The target is a cupin 2 conserved barrel domain protein from Nakamurella, possibly just one domain of it, with this sequence: MRMPIADEPAVPPPTGGRPFRRRTVRIAPGEARPYRPADWHDCLVVVESGEVLLELDSGARHTCRAGDILWLAGLPVRRLVNPGSVPVVIRTVRRR

The site spans several strands and their neighboring loops, where hydrophobic side chains lie among polar and charged groups. The binder is a helical miniprotein of 86 residues that starts as: MILKYIEKEIEKFFEKFIKAIRKIKSGKDNPPDAWKELLENFEKFEAFKKSAAKKAKKEEGEDEDETAEYIFFTFLKGFRERRKKR

A model of the two together, with the target as the first chain:
């Protein structure tokens, strides 16, 4: 039986910050964060722990889980929602 | 059909992403050049997504935003499946 690997990051973040800028985004259980393109458009988005629901302008909803690597630019994301009972930790990585 | 073309091209991107991620995970120092390669591959994937959406609209009348969403979530699902295999 396969289980989601909620606690294991798929990709460790880069060492140091010289060629890259890292940010951490946390979404508490039951909370949502409005999507602002300037925060996400040129970066890799790594779901490190927990699950986050991408809610699109169309009403479509997609779950992203720990280990997922996303590129959100060009998607009509309305907000990011944590429907679960544990915090969502998201790391972003972009060029300086 | 254009969707089959899109799916075949996405497969090529999976190979590039998986190889780059393996380099990062297996690297002794979490090498910056492997991260640069991964970012470049995602930038190319975005460019492919835009180009494929325009082609699907011109050739089959498909909505560009719906095509881009299809490509993104097809990639996400396929990436998860490749991570789960063997």
């Amino acid at each position: 039986m396969r289980m989601p690997i909620a606690d294991e990051p798929a990709v460790p973040p880069p060492t140091g910050g010289r060629p890259f800028r890292r940010r951490t985004v946390r979404i508490a259980p039951g909370e949502a964060r409005p999507y602002r393109p300037a925060d996400w458009h040129d970066c890799l988005v790594v779901v490190e722990s927990g699950e986050v629901l991408l809610e699109l302008d169309s009403g479509a909803r997609h779950t992203c889980r720990a280990g997922d690597i996303l590129w959100l630019a060009g998607l009509p994301v309305r907000r990011l929602v944590n429907p679960g009972s544990v915090p969502v930790v998201i790391r972003t990585v972009r060029r300086r | 059909m254009i969707l089959k073309y899109i799916e075949k091209e996405i497969e090529k991107f999976f190979e590039k992403f998986i190889k780059a991620i393996r380099k990062i995970k297996s690297g002794k120092d979490n090498p910056p050049d492997a991260w640069k390669e991964l970012l470049e591959n995602f930038e190319k994937f975005e460019a492919f997504k835009k180009s494929a959406a325009k082609k699907a609209k011109k050739e089959e009348g498909e909505d560009e935003d719906e095509t881009a969403e299809y490509i993104f979530f097809t990639f996400l699902k396929g990436f998860r499946e490749r991570r789960k295999k063997r």

All structures and binding effects described here come from computation, and none has been measured. Each design mutates the current lead, the best binder so far, which at first is the starting sequence.

Binder F75, on helix 3, only grazes target I69. What does F75Y do? Predicted binding is much stronger, and this design becomes the current lead. Y75 rests against target I69 and hydrogen bonds to its backbone. The added hydroxyl probably anchors a ring that had little to hold on to, though packing also shifts elsewhere along helix 3.

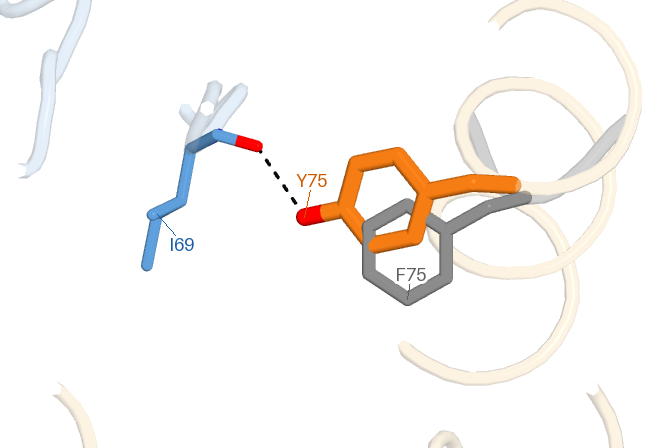
F75Y beside target I69, with the old side chain in gray, the new one in orange and the target residue in blue. In every panel, a dashed line is a polar contact in that particular model; some don't hold up in repeat predictions, and the text doesn't count them.

On helix 2, binder L39 lies against target F20, L44 and W71, while E69 on helix 3 touches target L56. How do L39R and E69K fare together? They are computed to be highly unfavorable and are dropped. The model finds no reliable bound arrangement. Putting a charge into a hydrophobic patch is a plausible cause, but the charge reversal at position 69 may contribute.

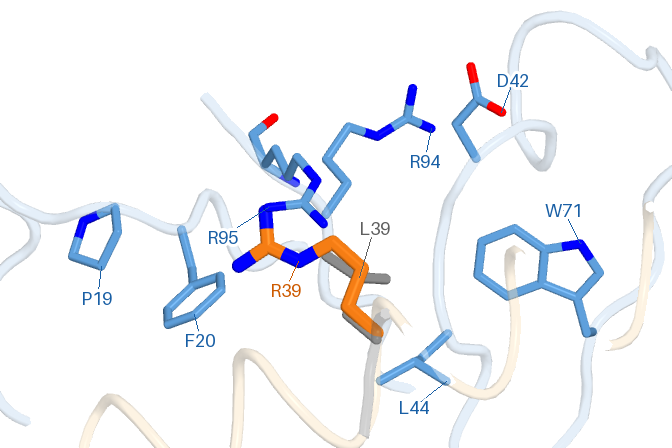
L39R laid onto the earlier design's pose, near target F20, L44, W71 and R95.

Binder R80 and R83, on helix 3, both form salt bridges with target D68, and they hydrogen bond to the backbone of target T63 and G67, respectively. What follows from R80E with R83H? The pair is expected to hurt badly, so the current lead stays. The binder cannot be placed with confidence. Likely the attraction to target D68 gives way to repulsion from E80, although the mutations cannot be judged separately here.

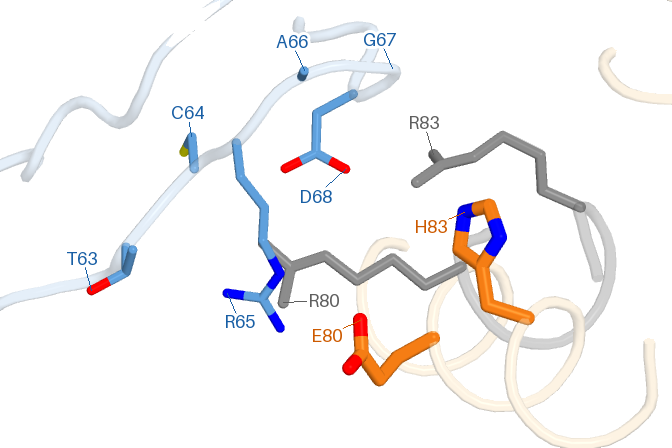
R80E and R83H laid onto the earlier design's pose, near target T63, G67 and D68.

Early in helix 2, binder P32 brushes target P19 and F20, and binder W35 covers target F20, L44 and V93. Do P32D and W35V help or hurt? They are predicted to be helpful and join Y75 in the current lead. D32 now sits against target P19 and F20, while V35 keeps only F20. Removing the bulky ring may let this end of the helix settle differently, but the contacts do not clearly explain the gain or show which mutation supplies it.

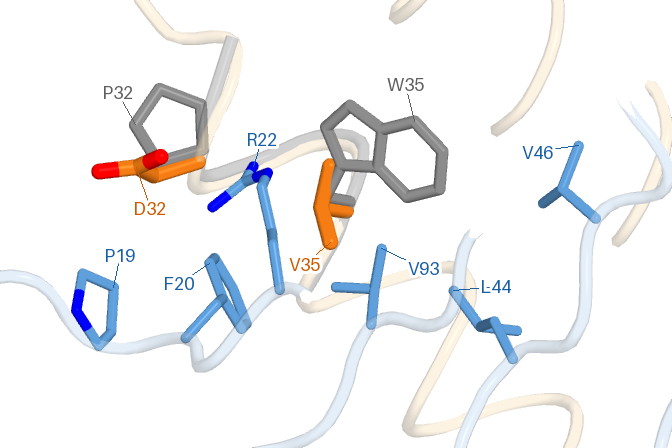
P32D and W35V with target P19, F20, L44 and V93.

Binder E43, on helix 2, touches target W71 and forms a salt bridge with target R95. What happens with E43F? Predicted binding is weaker, and the mutation is left behind. F43 meets target D42 and W71 but cannot form the salt bridge. The ring's packing apparently does not repay the lost charge pair.

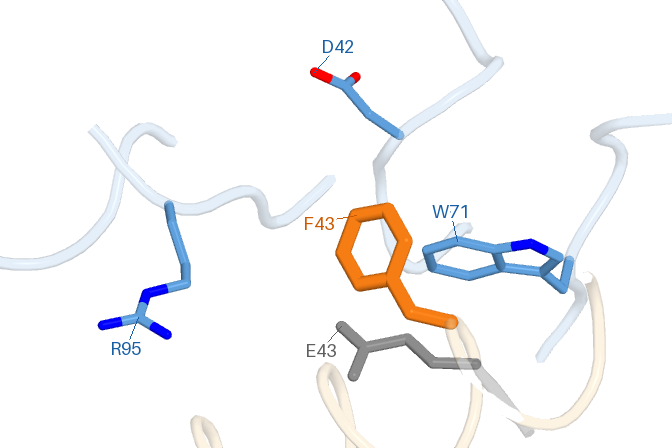
E43F with target D42, W71 and R95.

Binder L39 still nestles among target F20, L44 and W71. What is the effect of L39A alone? It is predicted to be very harmful, and leucine stays. A39 reaches only target L44, and the hydrogen bonds from binder E46 to target W71 and from binder E69 to target S58 disappear. The patch seems to need a sizable nonpolar side chain, which would also fit the earlier result with arginine.

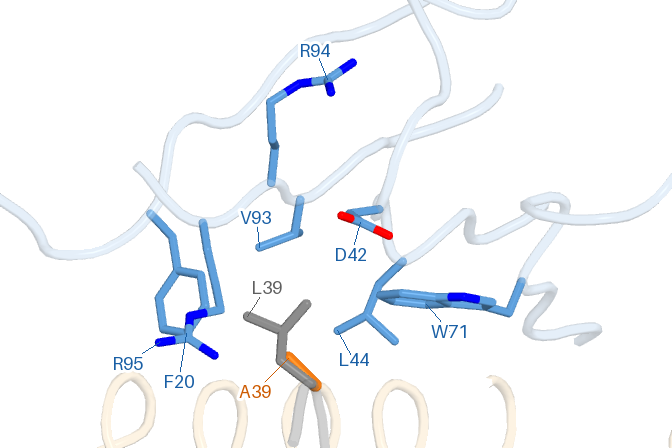
L39A with target F20, L44 and W71.

Binder K49, on helix 2, hydrogen bonds to the backbone of target W71 and A73, and binder R83 engages target G67 and D68. How does a design with K49T and R83K compare? Predicted binding is about the same, and the current lead is kept. T49 has no lasting contact, while K83 retains the bond to the G67 backbone but lacks the salt bridge. The lost interactions appear dispensable in this setting.

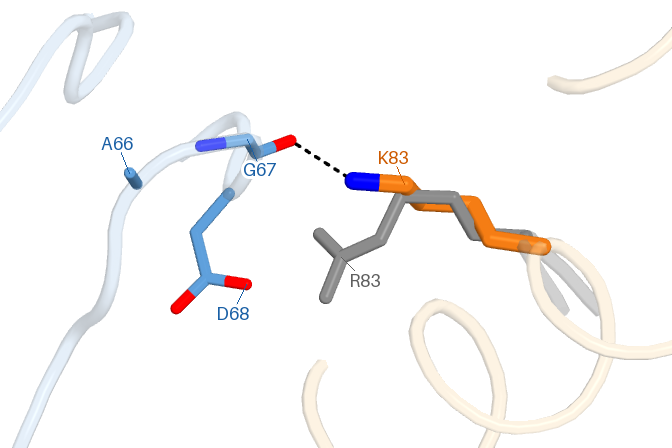
R83K with target A66, G67 and D68.

Binder R80 links the backbone of target T63 with the acid of target D68, while lying near the like charge of target R65. What does R80A do? It is computed to be strongly unfavorable and is not kept. A80 scarcely reaches D68, and both the hydrogen bond and the salt bridge are gone. These probably matter much more than any relief from repulsion by R65.

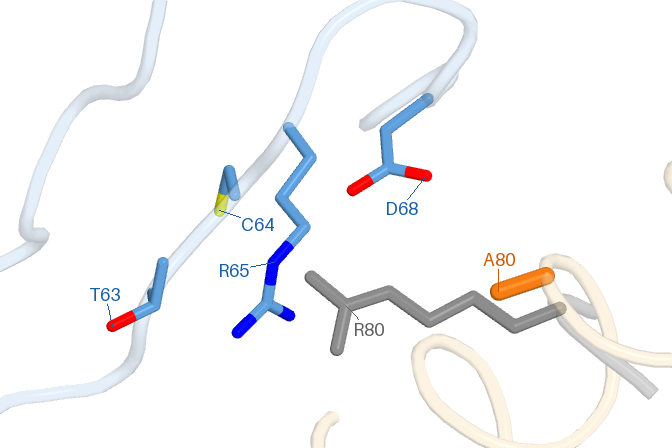
R80A with target T63, C64, R65 and D68.

Binder D29, in a loop, makes no persistent contact, and K36 on helix 2 only skims target F20 and R95. What comes of D29G with K36F? The pair is predicted to be harmless but brings no gain, so it is not carried forward. G29 stays clear of the target. F36 leans on target P19 and F20 as binder D32 loses P19, so one contact may simply replace another.

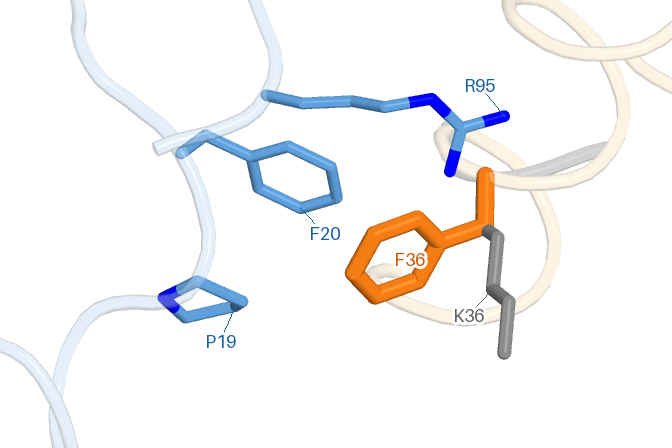
K36F with target P19, F20 and R95.

Binder R80 offers a positive charge to target D68 and a hydrogen bond to the backbone of target T63. How does R80K fare? Predicted binding is much weaker, and arginine remains. K80 keeps both interactions, so the local contacts do not explain the drop. Farther along helix 3, binder D65, E69 and F72 lose touch with target P76, S58 and H62, respectively. Perhaps arginine's reach and flat, branched tip hold the helix in a position that lysine cannot.

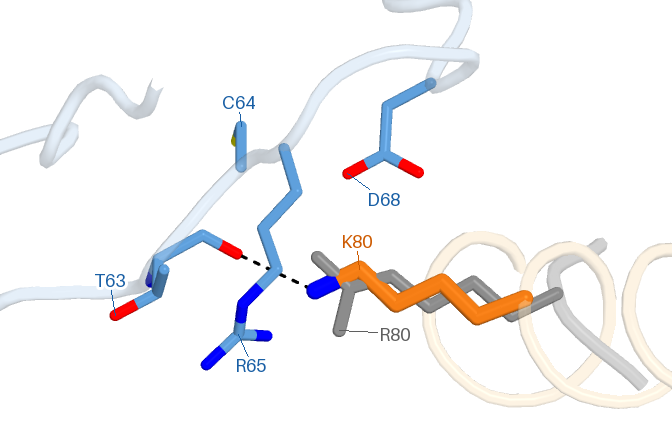
R80K with target T63, C64, R65 and D68.

Binder K36 lightly touches target F20 and R95, and L76 on helix 3 rests on target D68. What do K36W and L76K do together? They are expected to hurt, and neither is adopted. W36 contacts target R18, F20 and R95, and K76 hydrogen bonds to the backbone of target T63. However, binder D32, E46 and F79 lose interactions with target P19, W71 and D68, respectively. The new side chains may gain their contacts at the expense of the surrounding fit.

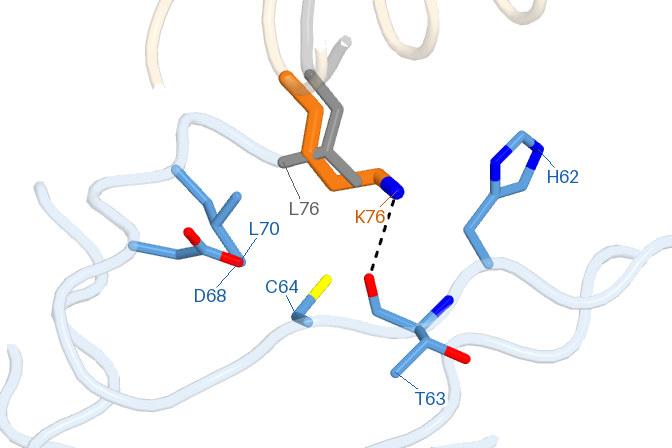
L76K with target H62, T63, C64, D68 and L70.

On helix 3, binder F73 lies against target H62, and binder Y75 bonds to the backbone of target I69. What is the result of F73I with Y75F? The combination is computed to be unfavorable, leaving the current lead in place. I73 still touches H62, but F75 loses the hydrogen bond and hardly meets I69. Given the earlier single mutation at position 75, the missing hydroxyl is the likelier cause.

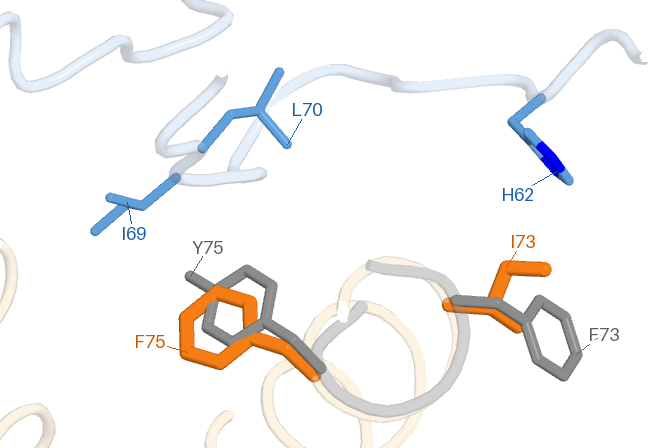
F73I and Y75F with target H62, I69 and L70.

Binder I21 reaches from helix 1 to target I69. How does I21V compare? It is computed to be roughly neutral, and I21 is retained. The shorter valine makes only glancing contact with I69, and binder F79 comes away from target D68. Close packing at position 21 seems to add little.

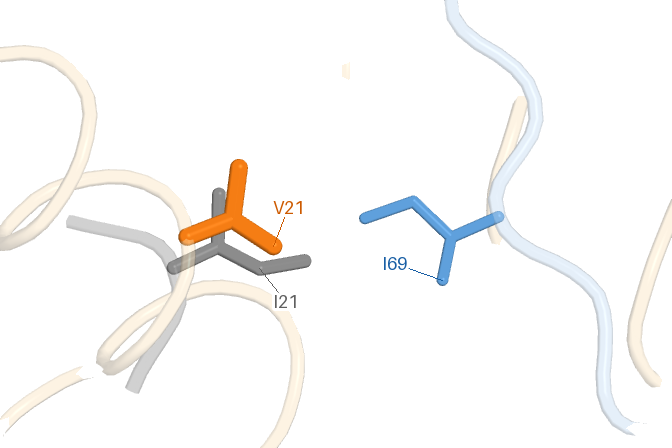
I21V beside target I69.

Binder R80 spans the gap to target T63 and D68. What happens with R80V, which puts a branched hydrophobic side chain there? It is predicted to be very harmful and is discarded. No dependable complex emerges, so there are no new contacts to inspect. Valine has neither the reach nor the polar tip of arginine, and the alanine and lysine results also suggest a need for that particular side chain.

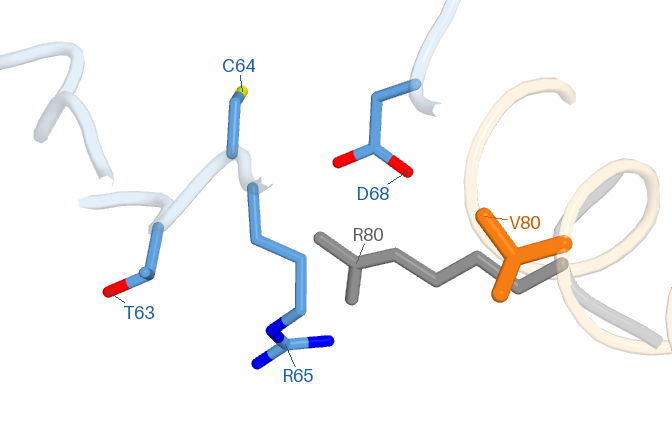
R80V laid onto the earlier design's pose, near target T63, R65 and D68.

Binder K49 bonds to the backbone of target W71 and A73, while D65 on helix 3 touches target P76. What do K49E and D65L bring? Predicted binding is far weaker, and the current lead stands. The model gives no trustworthy placement for this binder. Since a design with T49 is tolerated, losing lysine alone is an unlikely explanation. A negative charge near backbone carbonyls, the leucine at position 65, or both could be responsible.

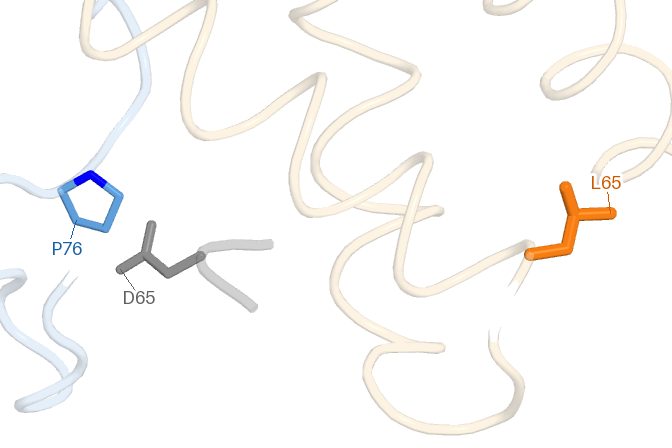
D65L laid onto the earlier design's pose, near target P76.

Binder F72, on helix 3, sits among target L54, H62, L70 and L75, and binder Y75 holds target I69. How do F72T and Y75V fare? They are predicted to be harmful and are set aside. T72 reaches only target L75, and binder V75 has no stable contact. Although binder E69 gains a bond to target H62, the smaller side chains probably give up too much packing and backbone bonding. Their separate costs are unknown.

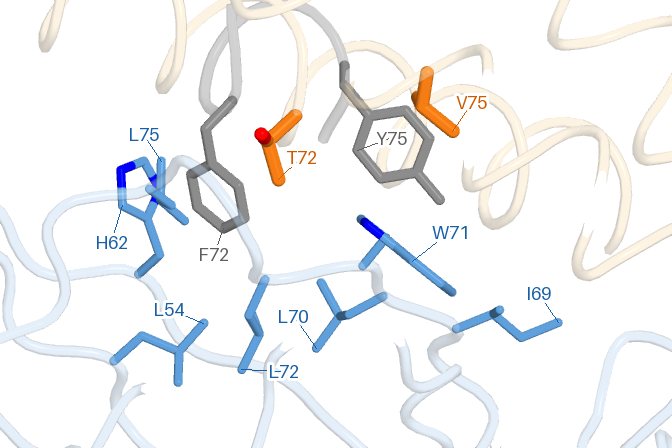
F72T and Y75V with target L54, H62, I69, L70 and L75.

Binder A47, on helix 2, has no sustained contact with the target, and binder F73 rests against target H62. What do A47G and F73K do? They are computed to be favorable, and this design becomes the current lead. G47 remains out of contact, K73 still lies against H62, and binder E69 switches its hydrogen bond from target S58 to H62. Lysine may suit this partly polar spot, but neither mutation is tested alone. The same switch occurs in two designs with weaker predicted binding, so it cannot by itself explain the gain.

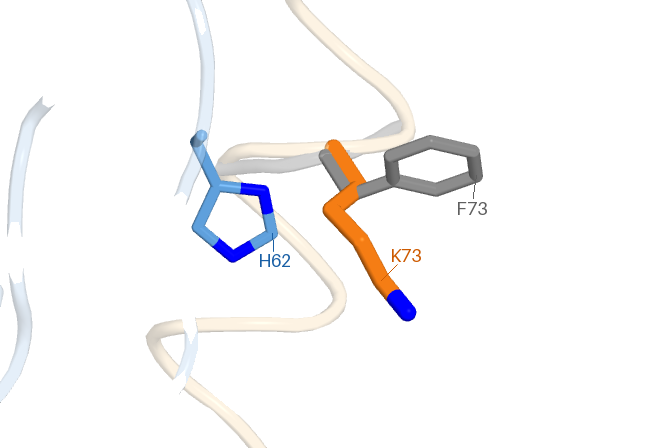
F73K beside target H62.

This last design is the best overall, with predicted binding far stronger than at the start and a confidently modelled interface. It carries P32D, W35V, A47G, F73K and F75Y: MILKYIEKEIEKFFEKFIKAIRKIKSGKDNPDDAVKELLENFEKFEGFKKSAAKKAKKEEGEDEDETAEYIFKTYLKGFRERRKKR

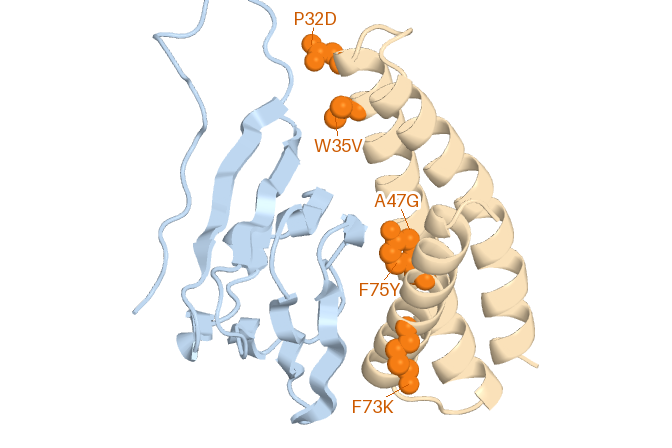
The whole final complex, with the target in pale blue, the binder in pale orange and side chains that differ from the start as orange spheres.

Against this target, the predictions favor hydrophobic packing combined with precisely placed polar groups. The clearest preferences on the binder are tyrosine at 75 to bond with the backbone of target I69, arginine at 80 to join target T63 and D68, and leucine at 39 to fill the patch of target F20, L44 and W71. Glutamate at 43, paired with target R95, is preferred to phenylalanine. A large ring at 72 also appears useful against target L54, L70 and L75, though that evidence comes from a double mutation. Binder L38, F42 and F79 add packing but are untested.

The predictions favor D32 with V35, and G47 with K73, only as tested pairs, and they tolerate some change at binder positions 21, 29, 36, 49 and 83. They argue against shrinking L39, removing the hydroxyl of Y75, trading the E43 salt bridge for a ring, or replacing R80, even with lysine.